Substitutions in a minibinder against a Pseudomonas DUF1566 protein

The target was a DUF1566 domain-containing protein from Pseudomonas.

Target sequence: MNAQQQLTPPAIGEAWSGQGGIYLGLRRYPEGLCHVIVAEKDLPGRHAYGDYGVSVEATSRTDGRTNTAILLAREGKHSAAIAAAGYTADGHADFYLSAIGELHHAWQYAPESFSEDWYYLSSTQYSAYGAYHMVFENGWLSLDVKDHERLVRPVRRFLQ

Starting minibinder: MRPYREVTMKFRGPREEELPRLANDGFRAVREYAERNHLGSDEIAALFDFGRNESGDYELTVHLRIAVR

All structures and outcomes here were computed predictions, with nothing measured at the bench.

1. A45K and L47G, both in the binder's second strand, together reduced predicted binding. Lys45 kept alanine's contact with target Tyr119 and reached Trp118 and the Asp117 backbone, but Gly47 gave up leucine's packing against target Tyr119 and Trp140. Binder Arg65 also lost its salt bridge to target Glu137. Removing the leucine was a plausible cost, though neither substitution was tested alone. The starting design remained the baseline.

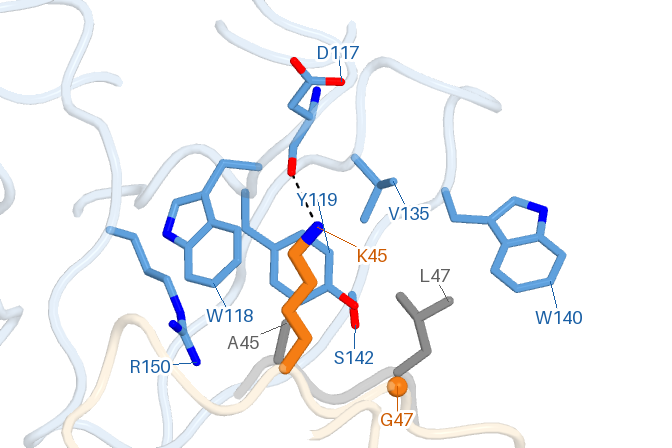
A45K and L47G near target Asp117, Trp118, Tyr119 and Trp140, with old side chains in gray, new ones in orange and target residues in blue. Throughout, dashed lines are the polar contacts of just the one model drawn; the discussion ignores those that don't recur across predictions.

2. R65E, in the third strand, was predicted to be damaging and was dropped. The charge reversal traded the salt bridge with target Glu137 for a hydrogen bond to target Tyr119, and binder Leu47 came away from that tyrosine. The new bond probably could not repay the lost charge pairing and packing.

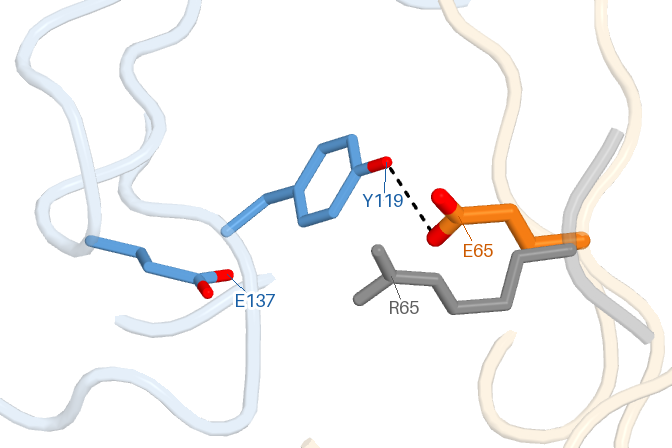
R65E with target Tyr119 and Glu137.

3. With D42N, in the loop before the second strand, predicted binding was stronger. Aspartate had only grazed target Trp118, and asparagine grazed both Trp118 and Arg46. Such faint contacts did not explain why the neutral amide was preferred. This variant became the baseline.

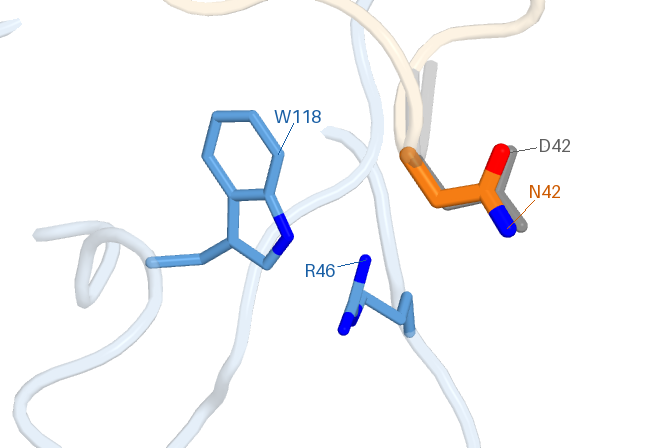
D42N beside target Arg46 and Trp118.

4. R2Q, near the binder's amino terminus, weakened predicted binding. Arginine had brushed target Asp117 and Trp118, whereas Gln2 rested against Asp117 and hydrogen-bonded to it through the backbone. The closer contact did not account for the result, though losing a positive charge near an aspartate may have mattered. Arg2 stayed.

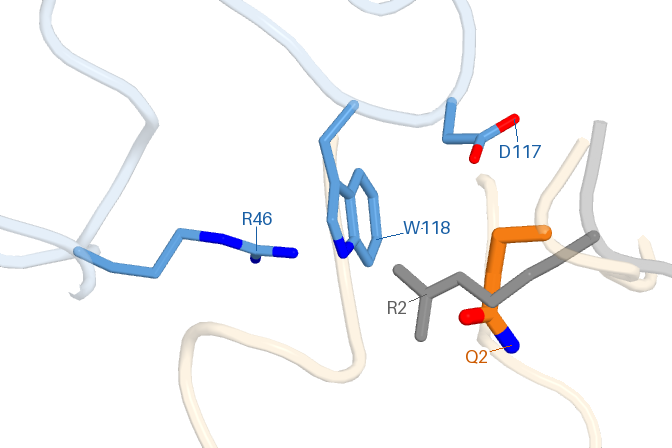
R2Q with target Arg46, Asp117 and Trp118.

5. R31A, in the first helix, was predicted to be severely damaging and was discarded. Arginine had lain against target Tyr52 and formed a salt bridge with Asp147, while alanine managed only a glancing contact with target His148. Truncation removed both the long packing surface and the complementary charge, which likely explained the size of the loss.

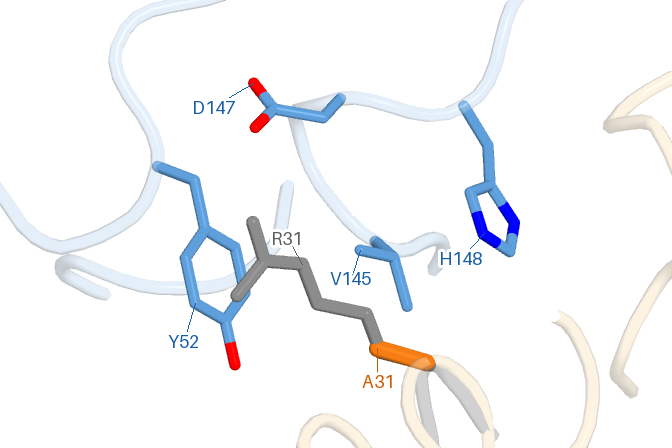
R31A among target Tyr52, Val145, Asp147 and His148.

6. A46P, in the second strand, greatly improved predicted binding. Alanine had only skimmed target Tyr119, His133, Ser142 and Leu143, but proline settled against Asp144. Elsewhere, binder Arg2 gained a salt bridge to target Asp117, and binder Arg65 and Ala67 both met target Trp118. Proline restricts the backbone, so it may have held the strand in a shape that seated the surrounding structure better. The new baseline carried D42N and A46P.

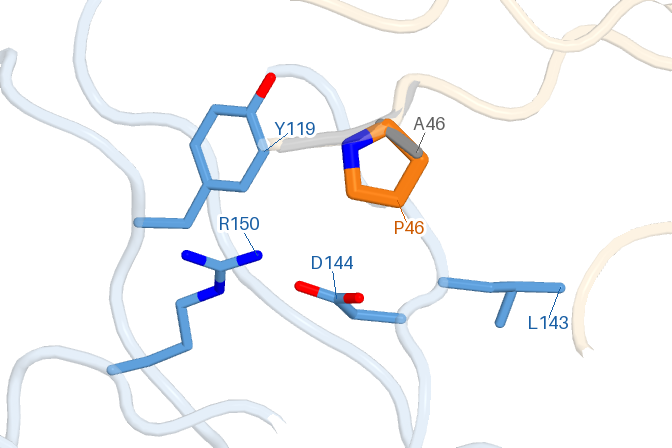
A46P with target Tyr119, Leu143, Asp144 and Arg150.

7. After A67I, in the third strand, predicted binding was weaker. Isoleucine touched target Trp118 as alanine had, and binder Pro46 gained a backbone hydrogen bond to target His133. However, binder Arg2 and Tyr4 left Trp118, and the Arg2 salt bridge to target Asp117 broke. The branched side chain may have crowded its neighbours off the tryptophan. Ala67 was retained.

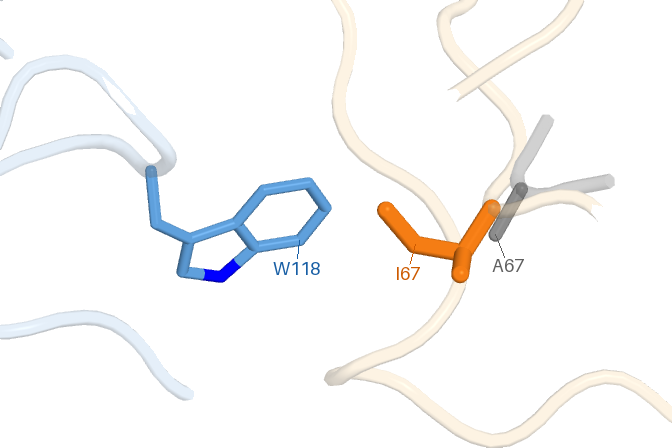
A67I next to target Trp118.

8. M1Y at the amino terminus, combined with the loop substitution N42E, was predicted to be highly damaging. In the baseline, Met1 lay against target Glu137 and Asn42 hydrogen-bonded to target Arg46. The variant could not be placed reliably on the target, so its contacts were unreadable, and it was dropped. An acid at position 42 had also fared worse than asparagine earlier, but here its effect could not be separated from the tyrosine's.

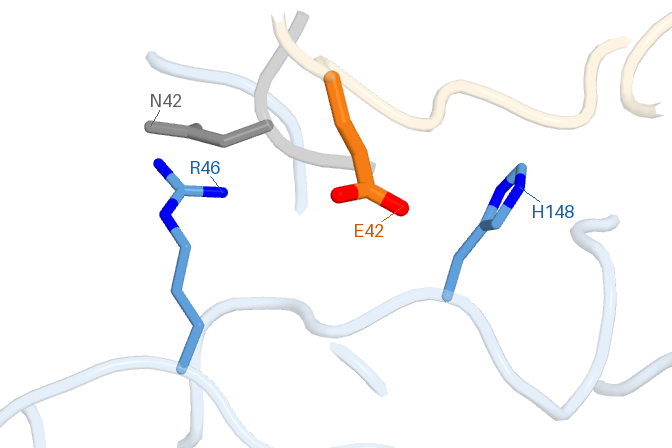
N42E near target Arg46 and His148, with the variant superimposed on the earlier design's pose.

9. D49F, in the second strand, was predicted to be tolerated. Aspartate and phenylalanine both leaned on target Trp140, and the aromatic ring found no additional partner. That such different side chains performed about equally suggested an undemanding position. The baseline kept Asp49.

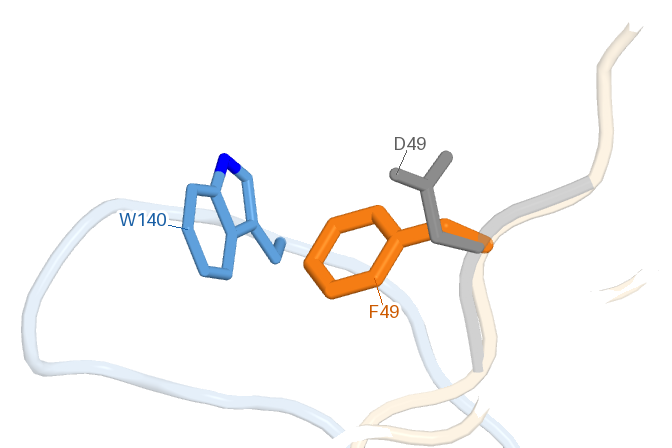
D49F against target Trp140.

10. A45Q and R65V, in the second and third strands, sharply reduced predicted binding and were not kept. Gln45 contacted target Trp118 and Tyr119 just as alanine had. The short, neutral Val65 lost arginine's packing with target Trp118 and its salt bridge to Glu137. Binder Met1 also left Glu137, and binder Arg2 moved away from Trp118 and from the like charge of target Arg46. Either substitution could have driven the loss.

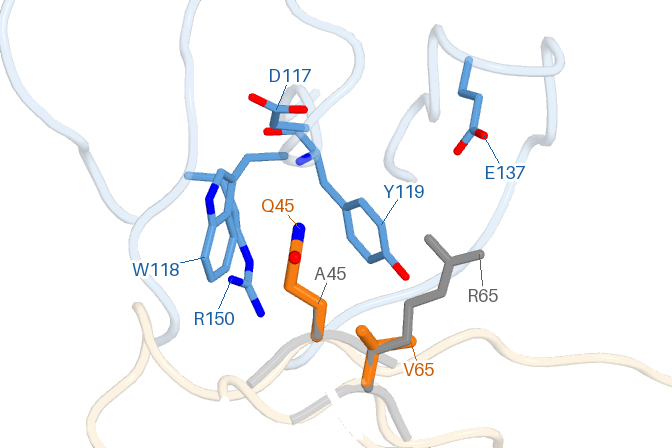
A45Q and R65V with target Trp118, Tyr119 and Glu137.

11. The second-strand pair I44V and L47K gave weaker predicted binding, so the baseline stood. Val44 preserved the backbone hydrogen bond to target Arg150, but Lys47 scarcely reached target Tyr119, where leucine had packed. Binder Pro46 gained a backbone hydrogen bond to target Ser142, while binder Tyr4 and Arg65 lost target Trp118 and binder Asn24 lost its hydrogen bond to target Ser127. Lysine probably suited this aromatic surface less than leucine, although valine may have contributed.

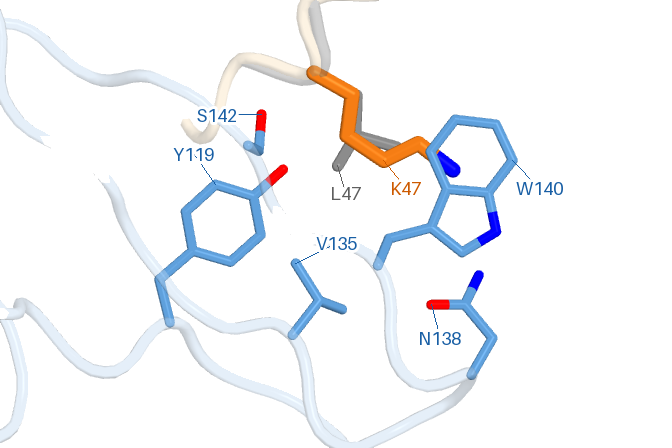
L47K near target Tyr119, Val135, Trp140 and Ser142.

12. A67Q left predicted binding essentially unchanged and was not adopted. Glutamine maintained the third strand's contact with target Trp118, and only the contact of binder Met1 with target Glu137 disappeared. Isoleucine's earlier penalty therefore seemed to reflect shape more than size, since a flexible side chain can bend away from its neighbours.

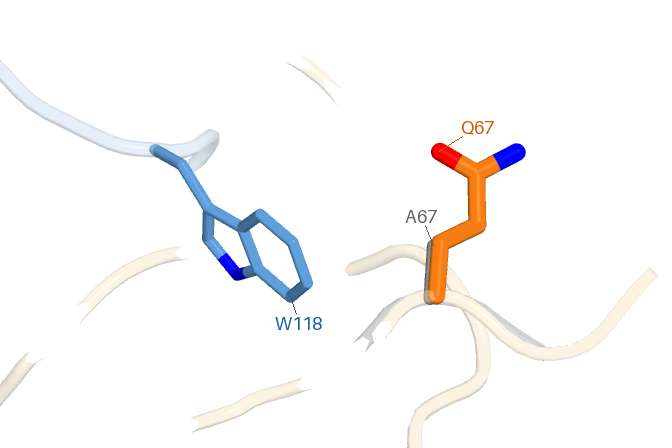
A67Q beside target Trp118.

13. With F27E, in the first helix, predicted binding was far weaker. Phenylalanine had covered a broad patch formed by target Tyr126, Tyr129, Gly130, Leu143, Asp144 and Val145, and with glutamate no dependable binding orientation emerged. Burying a carboxylate on this largely nonpolar surface, next to an aspartate, would be expected to cost heavily. The variant was set aside.

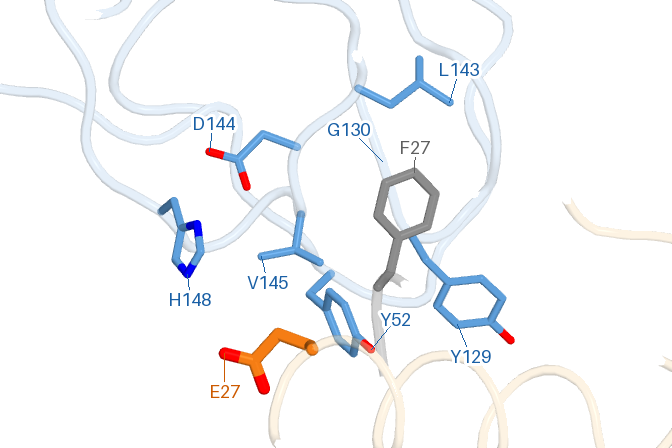
F27E with target Tyr129, Gly130, Leu143, Asp144 and Val145.

14. I44M, in the second strand, was predicted to be tolerated. The backbone hydrogen bond to target Arg150 persisted, and methionine added contact with target His148. Binder Met1 and Ser41 also picked up packing with target Trp118 and Glu149, respectively, for no net benefit. This position appeared to work mainly through its backbone, and Ile44 stayed.

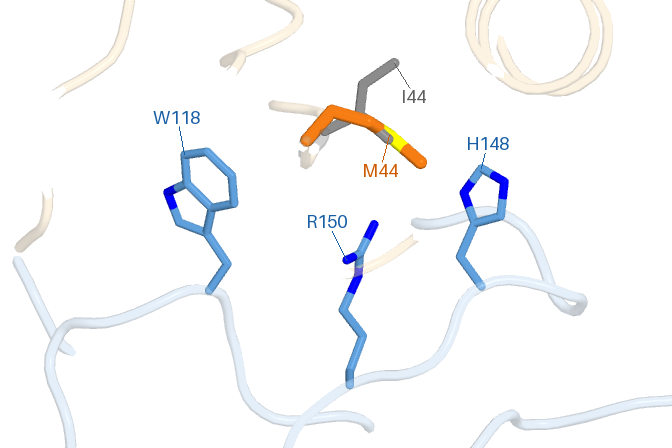
I44M near target Trp118, His148 and Arg150.

15. R31M, in the first helix, reduced predicted binding. Methionine still lay against target Tyr52 and also touched Val145, but it could not form the salt bridge to Asp147. The penalty was milder than alanine's, suggesting that a long side chain recovered part of arginine's contribution and that the rest needed the charge. Arg31 was kept.

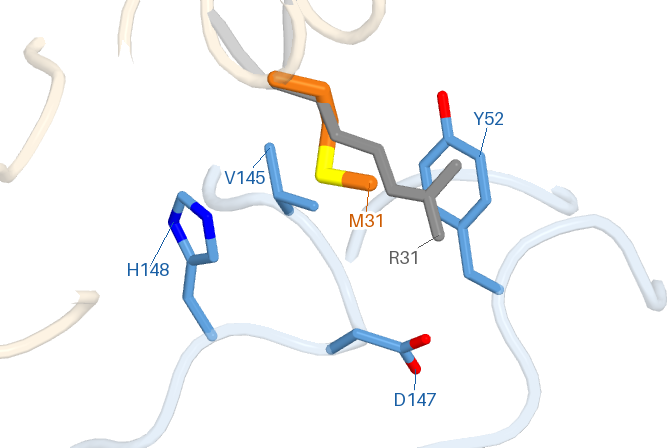
R31M among target Tyr52, Val145 and Asp147.

16. A45L, in the second strand, was predicted to be very damaging and was discarded. Leucine met target Trp118 and Tyr119, as alanine had, and binder Asn42 gained contact with Trp118. Binder Met1 lost target Glu137, however, and binder Arg2 lost its salt bridge to target Asp117 while drawing away from target Arg46. Leucine seemed to fit only at the expense of the binder's amino-terminal contacts.

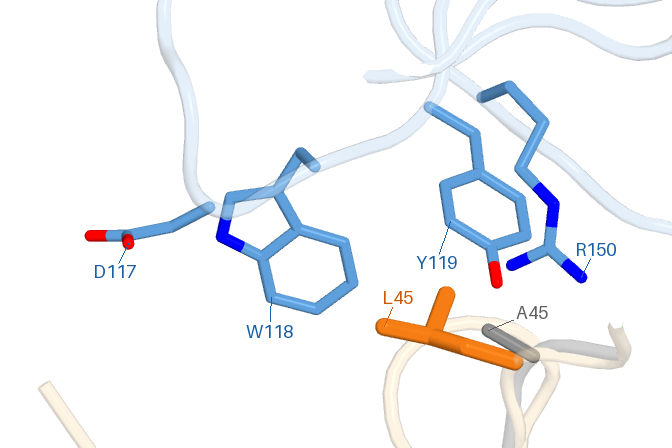
A45L with target Asp117, Trp118 and Tyr119.

17. S41E, in the loop before the second strand, made predicted binding much weaker. Serine had hydrogen-bonded to the backbone of target Glu149. Glutamate kept the contact with target His148 and the backbone bond to Arg150, but lost the bond to Glu149 and put a negative charge beside that acid. Binder Tyr4 and Arg65 also came off target Trp118. Repulsion probably compounded the missing hydrogen bond, and Ser41 remained.

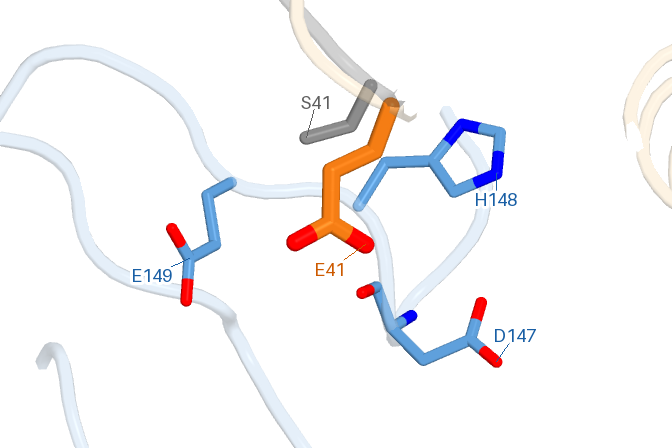
S41E beside target Asp147, His148 and Glu149.

18. When A45F and A67I were combined, predicted binding was reduced, and neither was carried forward. Phe45 retained target Trp118 and Tyr119, adding contact with Arg150 and a backbone hydrogen bond to Tyr119, while Ile67 lost hold of Trp118. Binder Tyr4 left that tryptophan too, and binder Arg2 and Asn42 lost their bonds to target Asp117 and Arg46, respectively. A67I had been unfavorable alone, so phenylalanine's share was unclear. The pair cost less than A45L, arguing against a simple size rule at position 45.

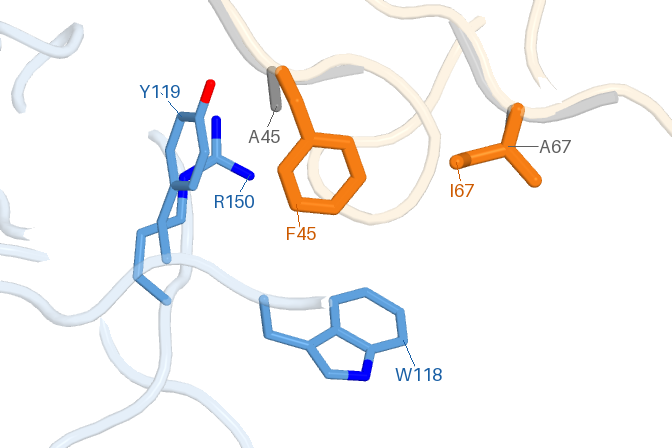
A45F and A67I with target Trp118, Tyr119 and Arg150.

19. F27L and R36K, both in the first helix, were together predicted to be advantageous. Leu27 gave up target Tyr126 but held Tyr129, Gly130, Leu143, Asp144 and Val145, and binder Arg28 newly rested on target Tyr129. Neither arginine nor lysine at position 36 engaged the target consistently. The smaller hydrophobic residue may have let the helix settle more favorably, but the variant did not separate the substitutions. Both entered the baseline.

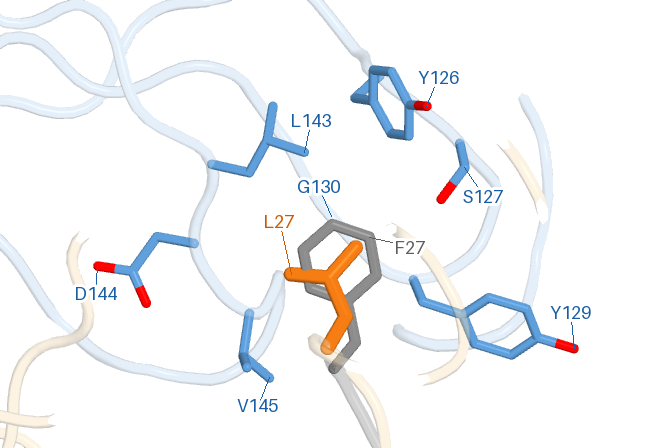
F27L among target Tyr126, Tyr129, Gly130, Leu143 and Val145.

The best design carried F27L, R36K, D42N and A46P. Its interface was modelled with confidence, and its predicted binding was far stronger than that of the starting design.

Final sequence: MRPYREVTMKFRGPREEELPRLANDGLRAVREYAEKNHLGSNEIAPLFDFGRNESGDYELTVHLRIAVR

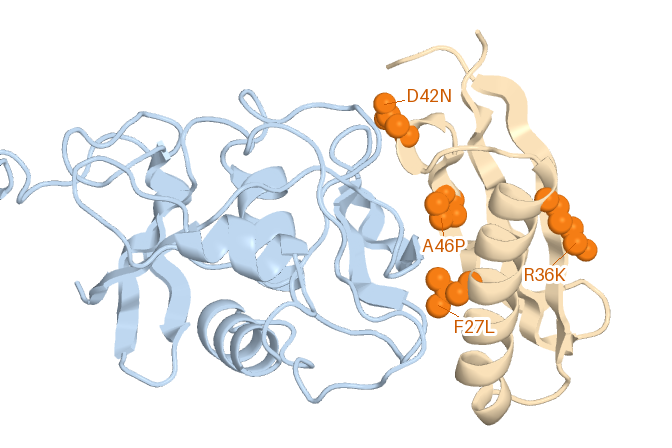
The whole final complex, with the target in pale blue, the binder in pale orange and side chains that differ from the start as orange spheres.

On the binder's first helix, the predictions favored a hydrophobic residue at position 27 to cover the target patch around Tyr129, Leu143 and Val145, with leucine doing best when accompanied by Lys36. They also favored arginine at 31, long enough to lie against target Tyr52 and charged to pair with Asp147. In the following loop, the preferred residues were neutral hydrogen-bonding ones: Ser41 for the backbone of target Glu149, and Asn42 for target Arg46.

The binder's second strand supplied backbone hydrogen bonds from positions 44 and 48 to target Arg150, Trp140 and Ser142. Here the predictions favored alanine at 45, proline at 46 and, on the evidence of paired substitutions only, leucine at 47. Binder Arg2, Tyr4, Arg65 and Ala67 gathered around target Trp118, with the arginines pairing with target Asp117 and Glu137. Methionine at 44, phenylalanine at 49 and glutamine at 67 were tolerated without predicted gain.

The predictions argued against acidic side chains at binder positions 27, 41, 42 and 65, against replacing the arginines at 2, 31 and 65, and against leucine at 45 or isoleucine at 67. A new local contact generally did not pay when the existing arrangement around target Asp117 and Trp118 came apart.